The target is a DUF2059 domain-containing protein. The site addressed here is almost entirely helical, with a nonpolar patch rich in leucine and methionine and with both acidic and basic side chains. The binder is a 125-residue nanobody (VHH). All structures and binding outcomes here come from computed models of the complex, and none has been measured.

Target sequence: MPRIQKLLLPLLFTAALAACDQKPTREEQILANLPLQEAYDHNIERMAALLTRTHPQLDAATISNVLRKHLTVEDQRQDLYKLYSEKNFSDAEFATIVAATHDPAKAKALEQTEEGKRLSDKLTGLMRETARDKKVQALAEQRMQQVEQELEKLEKPGA

Starting nanobody: QVQLQESGGGTVQPGGSLKLSCSAAPEDDVIIYLMGWFRQAPGQEREFVAGIRRSGTRTYYADSVKGRFTISRDNAMNAVYLQMNSVKAEDTAVYYCAAIGPFLLWLDPDDYIYWGQGTQVTVSS

Here is the predicted structure of the unmutated complex.
Amino acid sequence: MPRIQKLLLPLLFTAALAACDQKPTREEQILANLPLQEAYDHNIERMAALLTRTHPQLDAATISNVLRKHLTVEDQRQDLYKLYSEKNFSDAEFATIVAATHDPAKAKALEQTEEGKRLSDKLTGLMRETARDKKVQALAEQRMQQVEQELEKLEKPGA
Amino acid sequence: QVQLQESGGGTVQPGGSLKLSCSAAPEDDVIIYLMGWFRQAPGQEREFVAGIRRSGTRTYYADSVKGRFTISRDNAMNAVYLQMNSVKAEDTAVYYCAAIGPFLLWLDPDDYIYWGQGTQVTVSS
Repeated sequence: MPRIQKLLLPLLFTAALAACDQKPTREEQILANLPLQEAYDHNIERMAALLTRTHPQLDAATISNVLRKHLTVEDQRQDLYKLYSEKNFSDAEFATIVAATHDPAKAKALEQTEEGKRLSDKLTGLMRETARDKKVQALAEQRMQQVEQELEKLEKPGA
Repeated sequence: QVQLQESGGGTVQPGGSLKLSCSAAPEDDVIIYLMGWFRQAPGQEREFVAGIRRSGTRTYYADSVKGRFTISRDNAMNAVYLQMNSVKAEDTAVYYCAAIGPFLLWLDPDDYIYWGQGTQVTVSS
């Protein structure tokens, strides 16, 4: 499945840009138009479900709470700013992504086009480049060490 | 993407032993957080069996295999092994090697879990 659809959770509302003469920054456009909280909650929930396999004495809600302490929505916001930055996506490309985010029918139709396939491949490529960055990997490992240490305390008697 | 090659499956008698092997091709620079094994019996969901951290020595086991199965790794071979001892009929399943990349908030979990093709283990008299 193309990643554009995975990141394009339904949003029924667009923030109004009333009373401002200034062009919104890309970061402001990201916050107004991409479903940050919903995507964050979804990813935390999926990570917690995976960790219930390696920590069967803990339930998913407990693991989710530990994850949220160490992998914050602010962390995801910063990652999205970099991923969807003007360096990576032109204004036209970003507008296409936003339109697909707000309309599931447009998202589905876009996936059938050459442009939609190109954008999906571009997004996938950017994610892979970021995931291979050694500083990104070191930070992810550090955060997961903190998560694991806390989960281990909760599994031990007297925790 | 991470390419996983499994070996060692087959038929074994109850109470016997079997060793599964899995190697990850080093073509990608993606750091693996955890490698391990899942299994799926017919009509059942895929369940976790054992895992080992790529850093340190931390290991994880499902309760159903604790004390009977041992996971180990060989960093020089970029490989993990599952030593299955005292096997039971309930251990019959397709065993899948898995590699889990770093947890990154912008990735769907399906995009950082890599799966092998599976190897059949059959415990029968």

Numbering runs sequentially along each chain rather than by an antibody scheme, and residues belong to the nanobody unless marked as the target's. In the starting model, the CDR3 loop supplies most of the nonpolar contact, while CDR1 and CDR2 reach the acidic helix bearing target E141, E148 and E152. Each step modifies the incumbent, the best design so far, and is compared with it.

## Step 1: V30I/P109L

Q: Classify the V30I/P109L variant as affinity-enhancing, affinity-reducing or neutral toward the target.

A: Neutral, by prediction. In CDR1, V30 only grazes target R132 and Q137, whereas the larger isoleucine rests against that arginine. In CDR3, L109 keeps the proline's contact with target R46 and extends to target L50. R58 also gains a salt bridge to target E155. However, I113 leaves target L50, and the L105 backbone loses its hydrogen bond to target Q76. Gains and losses may cancel, and the starting design remains the incumbent.

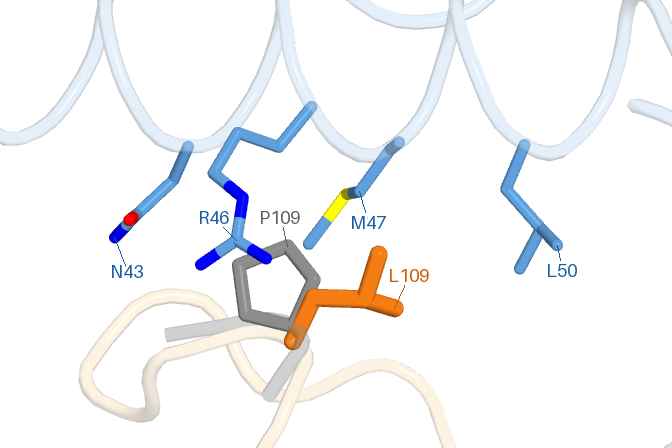
P109L beside target N43, R46, M47 and L50, with the old side chain in gray, the new one in orange and target residues in blue. Each close-up shows one of several predicted models, with close polar atoms joined by dashes; the text goes by what most predictions agree on, which may be fewer bonds.

## Step 2: D28E/Y60E

Q: Does the D28E/Y60E variant bind the target more tightly than the incumbent does?

A: No, it is predicted to bind far less tightly. In the incumbent, D28 of CDR1 forms a salt bridge with target R132, and Y60 of CDR2 lies against target T54 while hydrogen-bonding to target E148. The variant cannot be placed reliably on the target. D28E preserves the charge, but Y60E removes a ring and puts a carboxylate near another, so repulsion is plausible. Neither substitution is tested alone, and both are dropped.

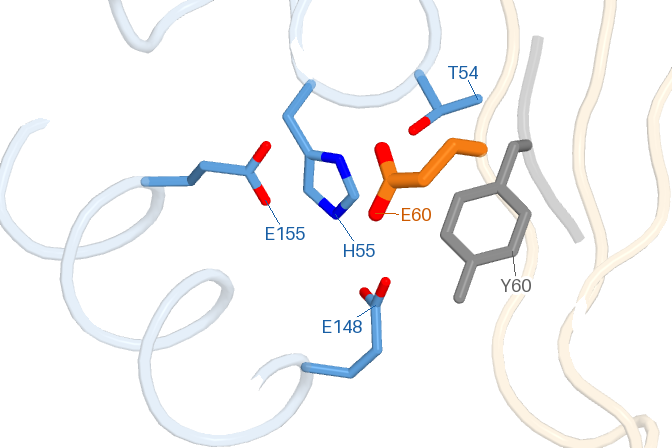
Y60E with target T54, H55, E148 and E155.

## Step 3: Y33N

Q: How would Y33N change the interaction with the target?

A: It is expected to weaken it greatly. Y33, in CDR1, lays its ring against target M144 and hydrogen-bonds to target E148. Asparagine can form hydrogen bonds too, but is probably too short to do both jobs. No dependable model of the complex emerges to check this, and tyrosine stays.

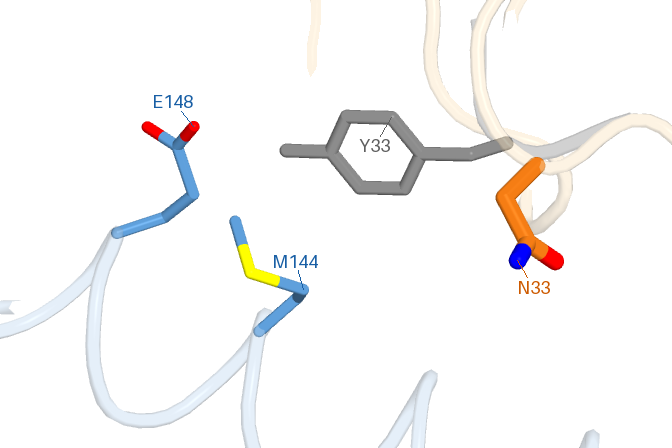
Y33N with target M144 and E148.

## Step 4: L104Y

Q: Does L104Y favour binding or disfavour it?

A: The prediction is that it favours it. This CDR3 leucine touches target A131, while the tyrosine lies against target V136 and A140, where its broad ring may cover more nonpolar surface. Elsewhere, I31 meets target E141, and the nanobody's R53 gains contact with target E148 and a salt bridge to target E152. Hydrogen bonds from Y33 to target E148 and from S55 to target E141 are lost. The L104Y variant becomes the incumbent.

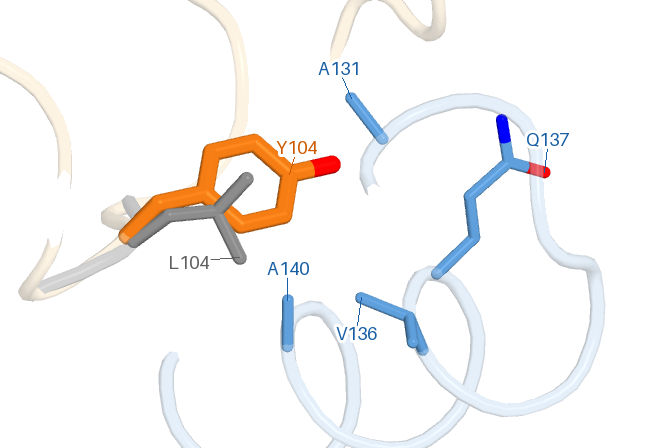
L104Y with target A131, V136, Q137 and A140.

## Step 5: W106G

Q: Any binding penalty from W106G?

A: Yes, a large predicted penalty. W106, in CDR3, spreads its indole across target D79, M127, T130, A131 and V136, linking segments far apart in sequence. With glycine, no trustworthy binding arrangement is found, probably because that surface disappears and the loop grows more flexible. Tryptophan is retained.

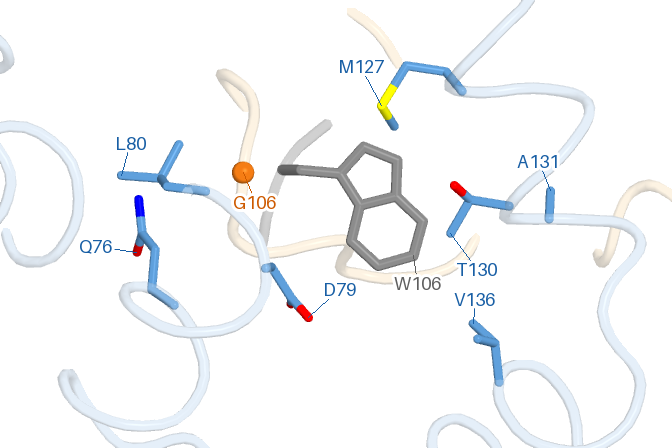
W106G with target residues including D79, M127, T130, A131 and V136.

## Step 6: R53K/Y104T

Q: What is the expected binding outcome of R53K/Y104T?

A: Sharply diminished binding is expected. The nanobody's R53, in CDR2, forms salt bridges with target E148 and E152, and Y104 covers target V136 and A140. Lysine keeps the charge but may span two carboxylates less well, while threonine offers much less surface than tyrosine. The variant's placement is uncertain, and either substitution could be responsible. Neither is kept.

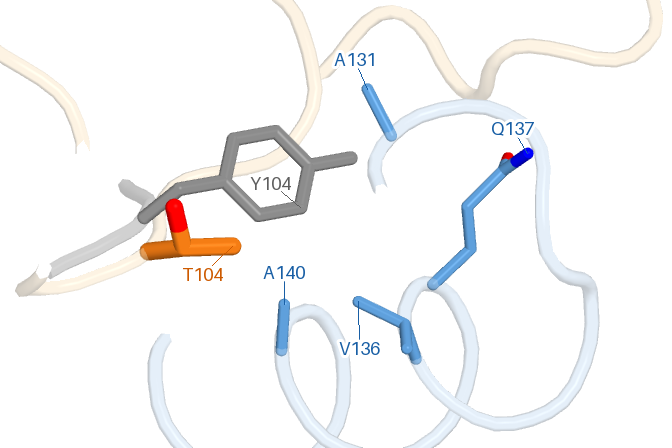
Y104T with target A131, V136, Q137 and A140.

## Step 7: Y33H/F103Q

Q: Is the Y33H/F103Q variant affinity-enhancing, affinity-reducing or neutral?

A: Affinity-reducing, as modelled. F103, in CDR3, sits in a hydrophobic pocket made of target M47, L50, L51, L67, L71 and M144, and the polar glutamine touches only the last of these. H33 hydrogen-bonds to target E141 but gives up the tyrosine's contacts with target M144 and E148. The nanobody's R53 also loses its salt bridge to target E152. Both substitutions shed nonpolar contact, so both may contribute, and the incumbent stands.

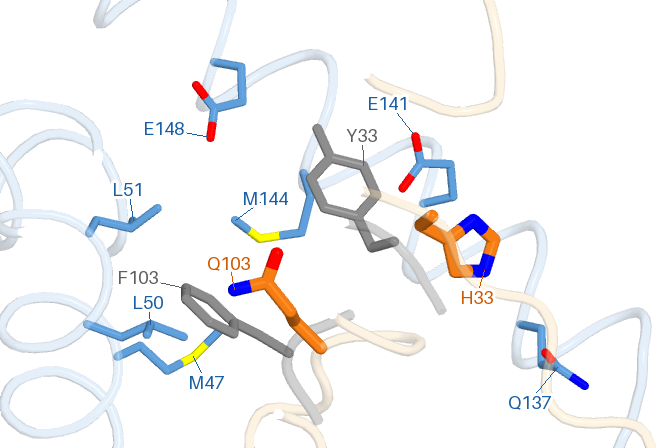
Y33H/F103Q with target M47, L50, L51, Q137, E141, M144 and E148.

## Step 8: L105A

Q: Does the L105A variant bind more tightly than the incumbent?

A: No, far less tightly in the prediction. L105, in CDR3, contacts target Y40, L71, D75 and Q76, and its backbone hydrogen-bonds to target N43 and Q76. Alanine keeps only the bond to target N43 and contact with target Q76. The nanobody shifts, F103 loses touch with target L51, and the salt bridge from its R53 to target E152 breaks. In this design, the leucine appears to help seat the loop, and it stays.

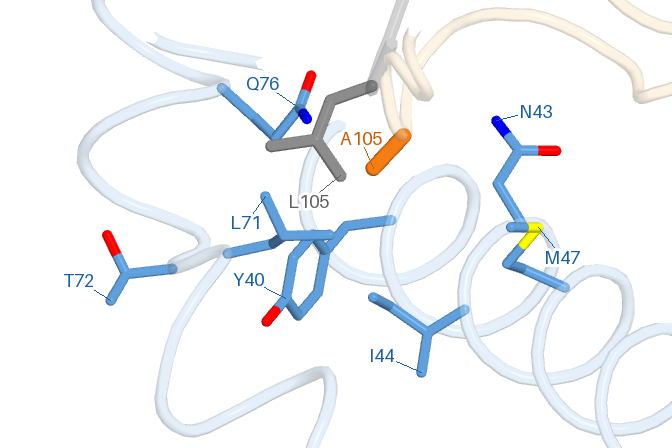
L105A with target residues including Y40, N43, L71 and Q76.

## Step 9: F103P

Q: How would F103P change the interaction?

A: It is predicted to weaken it severely. Proline still touches target M47 and M144 but misses the leucines that the phenyl ring reaches, target L50, L51, L67 and L71. Y33 regains its hydrogen bond to target E148, which evidently cannot compensate. Nonpolar character alone seems insufficient without reach, and proline may also distort the backbone. F103 is retained.

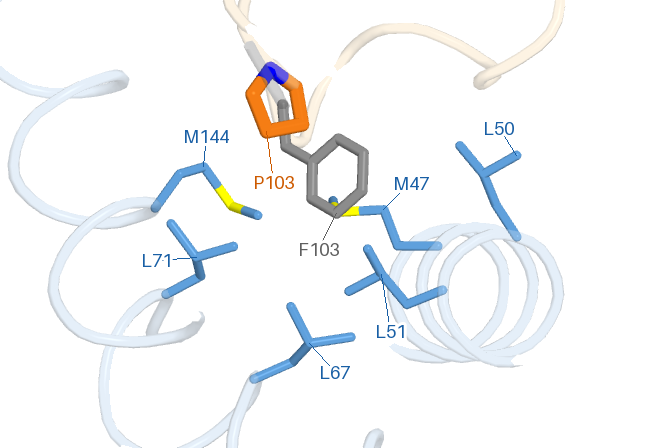
F103P with target M47, L50, L51, L67, L71 and M144.

## Step 10: L105I/I113G

Q: Does L105I/I113G favour binding or disfavour it?

A: It strongly disfavours it, by computation. Isoleucine branches closer to the backbone than leucine and may fit poorly among target Y40, L71, D75 and Q76. Later in CDR3, glycine removes the side chain with which I113 touches target L50. No reliable complex is obtained, and the two effects cannot be separated. Both substitutions are discarded.

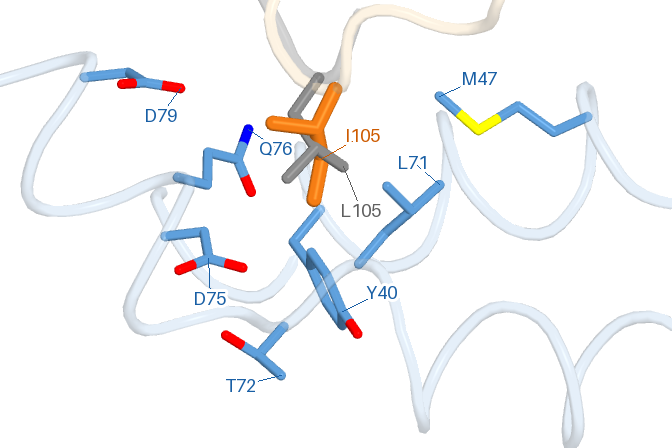
L105I with target residues including Y40, L71, D75 and Q76.

## Step 11: L105A/P109L

Q: Any binding penalty from L105A/P109L?

A: None; it is a predicted bonus. A105 touches less of the target than leucine does, but holds on to target Y40 and Q76 and keeps the backbone bond to target N43. L109 contacts target L50 as well as target R46. Hydrogen bonds form from the I31 backbone to target Q137 and from Y33 to target E148, and D111 gains a salt bridge to target R3.

L105A alone fares badly on the same incumbent in step 8, so adding P109L reverses its effect. Perhaps the new leucine steadies the loop from another point. Yet P109L brings no gain alongside V30I in step 1, suggesting that its value depends on context. Both L105A and P109L are carried forward.

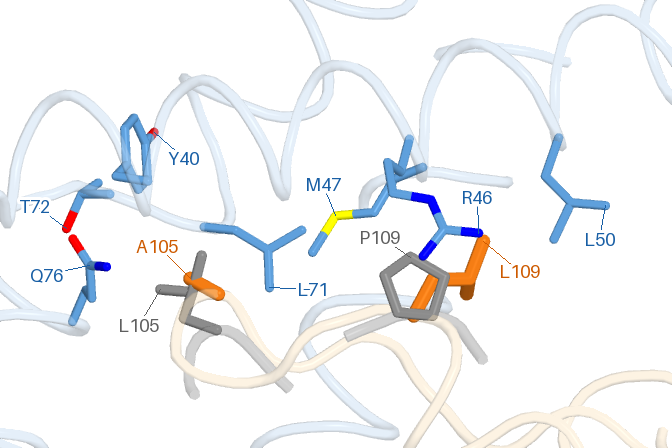
L105A/P109L with target residues including Y40, R46, L50 and Q76.

## Step 12: V30I

Q: What is the expected binding outcome of V30I?

A: Diminished binding is expected. Valine just brushes target Q137, whereas isoleucine settles against target R132. Meanwhile D111, in CDR3, loses its salt bridges to target R3 and K6. That loss may account for the result, though the contacts do not show how a CDR1 substitution causes it. The incumbent keeps valine.

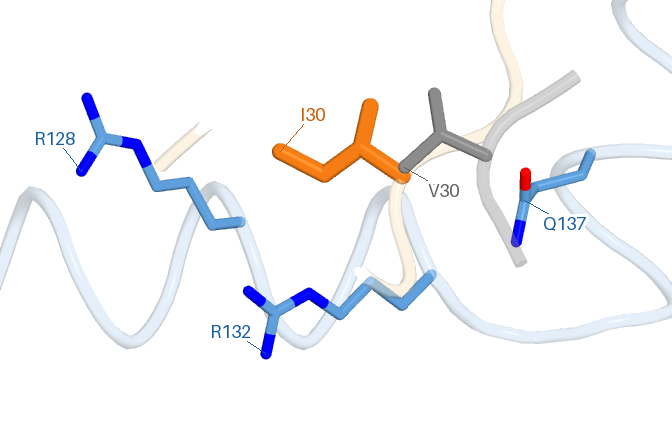
V30I with target R128, R132 and Q137.

## Step 13: Y33T

Q: Classify the Y33T variant as affinity-enhancing, affinity-reducing or neutral.

A: Strongly affinity-reducing, by prediction. Y33 lies along target M144 and E148 and hydrogen-bonds to the glutamate, while the threonine variant finds no convincing position on the target. Threonine has a hydroxyl, but on a much shorter side chain. Together with the asparagine and histidine variants, this suggests a need for both the ring and the reach of tyrosine, which stays.

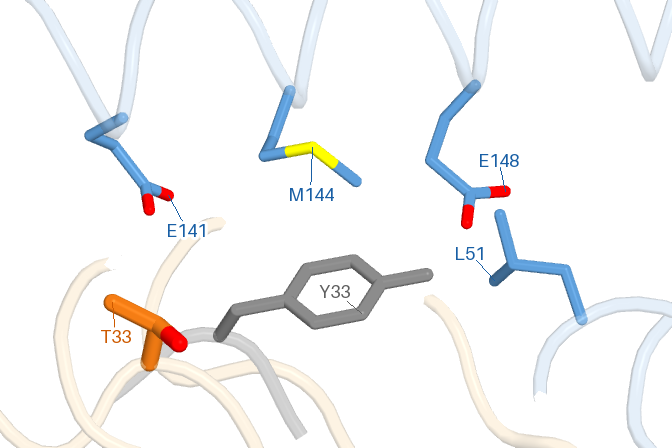
Y33T with target L51, E141, M144 and E148.

## Step 14: G101L/Y104I

Q: Does the G101L/Y104I variant bind more tightly than the incumbent?

A: Yes, more tightly as modelled. G101, in CDR3, has no consistent contact, but leucine there reaches target A131. I104 keeps target V136 and exchanges target A140 for A131, so two aliphatic side chains now share a small nonpolar patch. P102 meets target E141, and A105 gains contact with target L71 and a backbone bond to target Q76.

These gains appear to outweigh the losses: W106 gives up a hydrogen bond to target D79 and contact with target M127, and D29 loses a backbone bond to target Q137. Neither substitution can be credited alone, and the pair enters the incumbent.

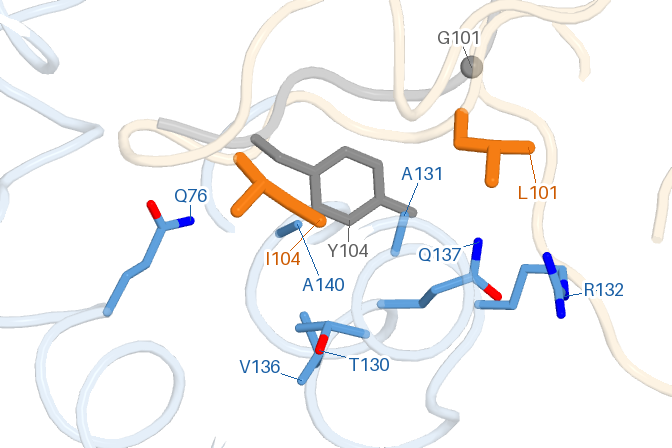
G101L/Y104I with target residues including A131, V136, Q137 and A140.

## Step 15: V30I

Q: How would V30I change this incumbent's interaction with the target?

A: The prediction suggests no real change. Valine's glancing approach to target R132 and Q137 gives way to firmer contact with the arginine, this time with no loss elsewhere. As in steps 1 and 12, that contact comes with no net improvement, and valine remains.

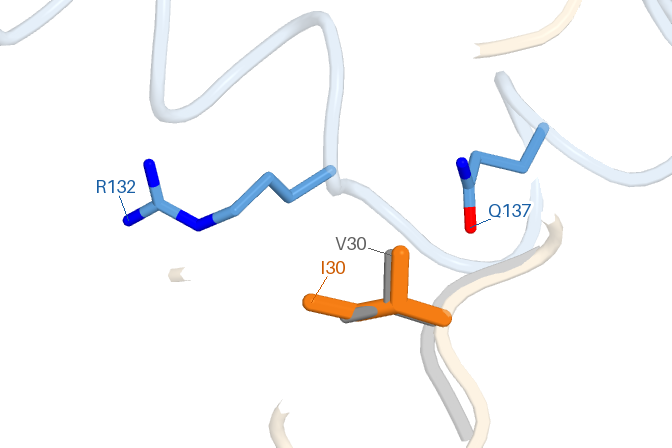
V30I with target R132 and Q137.

## The resulting design

The best design overall comes from step 14. It carries G101L/L104I/L105A/P109L relative to the start, all in CDR3. Its interface is modelled with confidence, and its predicted binding is far better than the starting nanobody's.

Final sequence: QVQLQESGGGTVQPGGSLKLSCSAAPEDDVIIYLMGWFRQAPGQEREFVAGIRRSGTRTYYADSVKGRFTISRDNAMNAVYLQMNSVKAEDTAVYYCAAILPFIAWLDLDDYIYWGQGTQVTVSS

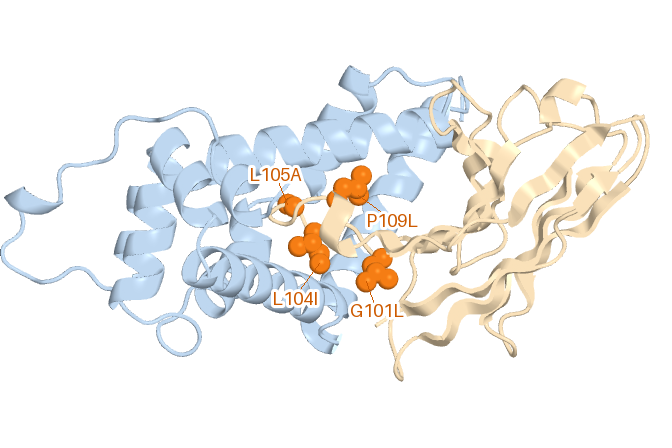
The final complex, with the target in pale blue, the nanobody in pale orange and the side chains that differ from the start as orange spheres.

## What this target wants from a binder

The predictions favour three aromatic anchors: F103 in the target's leucine and methionine pocket, W106 between the helices bearing target D79 and T130, and Y33 against target M144 and E148. Around them, they favour aliphatic side chains at 101 and 104 together, facing target A131 and V136, and leucine at 109 against target R46 and L50. Position 105 supplies backbone hydrogen bonds to target N43 and Q76, and alanine there is favoured only in the company of L109.

The favoured design also matches the target's charges. Its R53 and R58 face target E148, E152 and E155, while D108, D110 and D111 face target R3, K6 and R46, although no step tests these pairings alone.

The predictions argue against shrinking any aromatic anchor or trimming L105 by itself, and show no benefit from isoleucine at 30. More tentatively, since each comes in a paired substitution, they discourage an acid at 60, lysine at 53, threonine at 104, isoleucine at 105 and glycine at 113.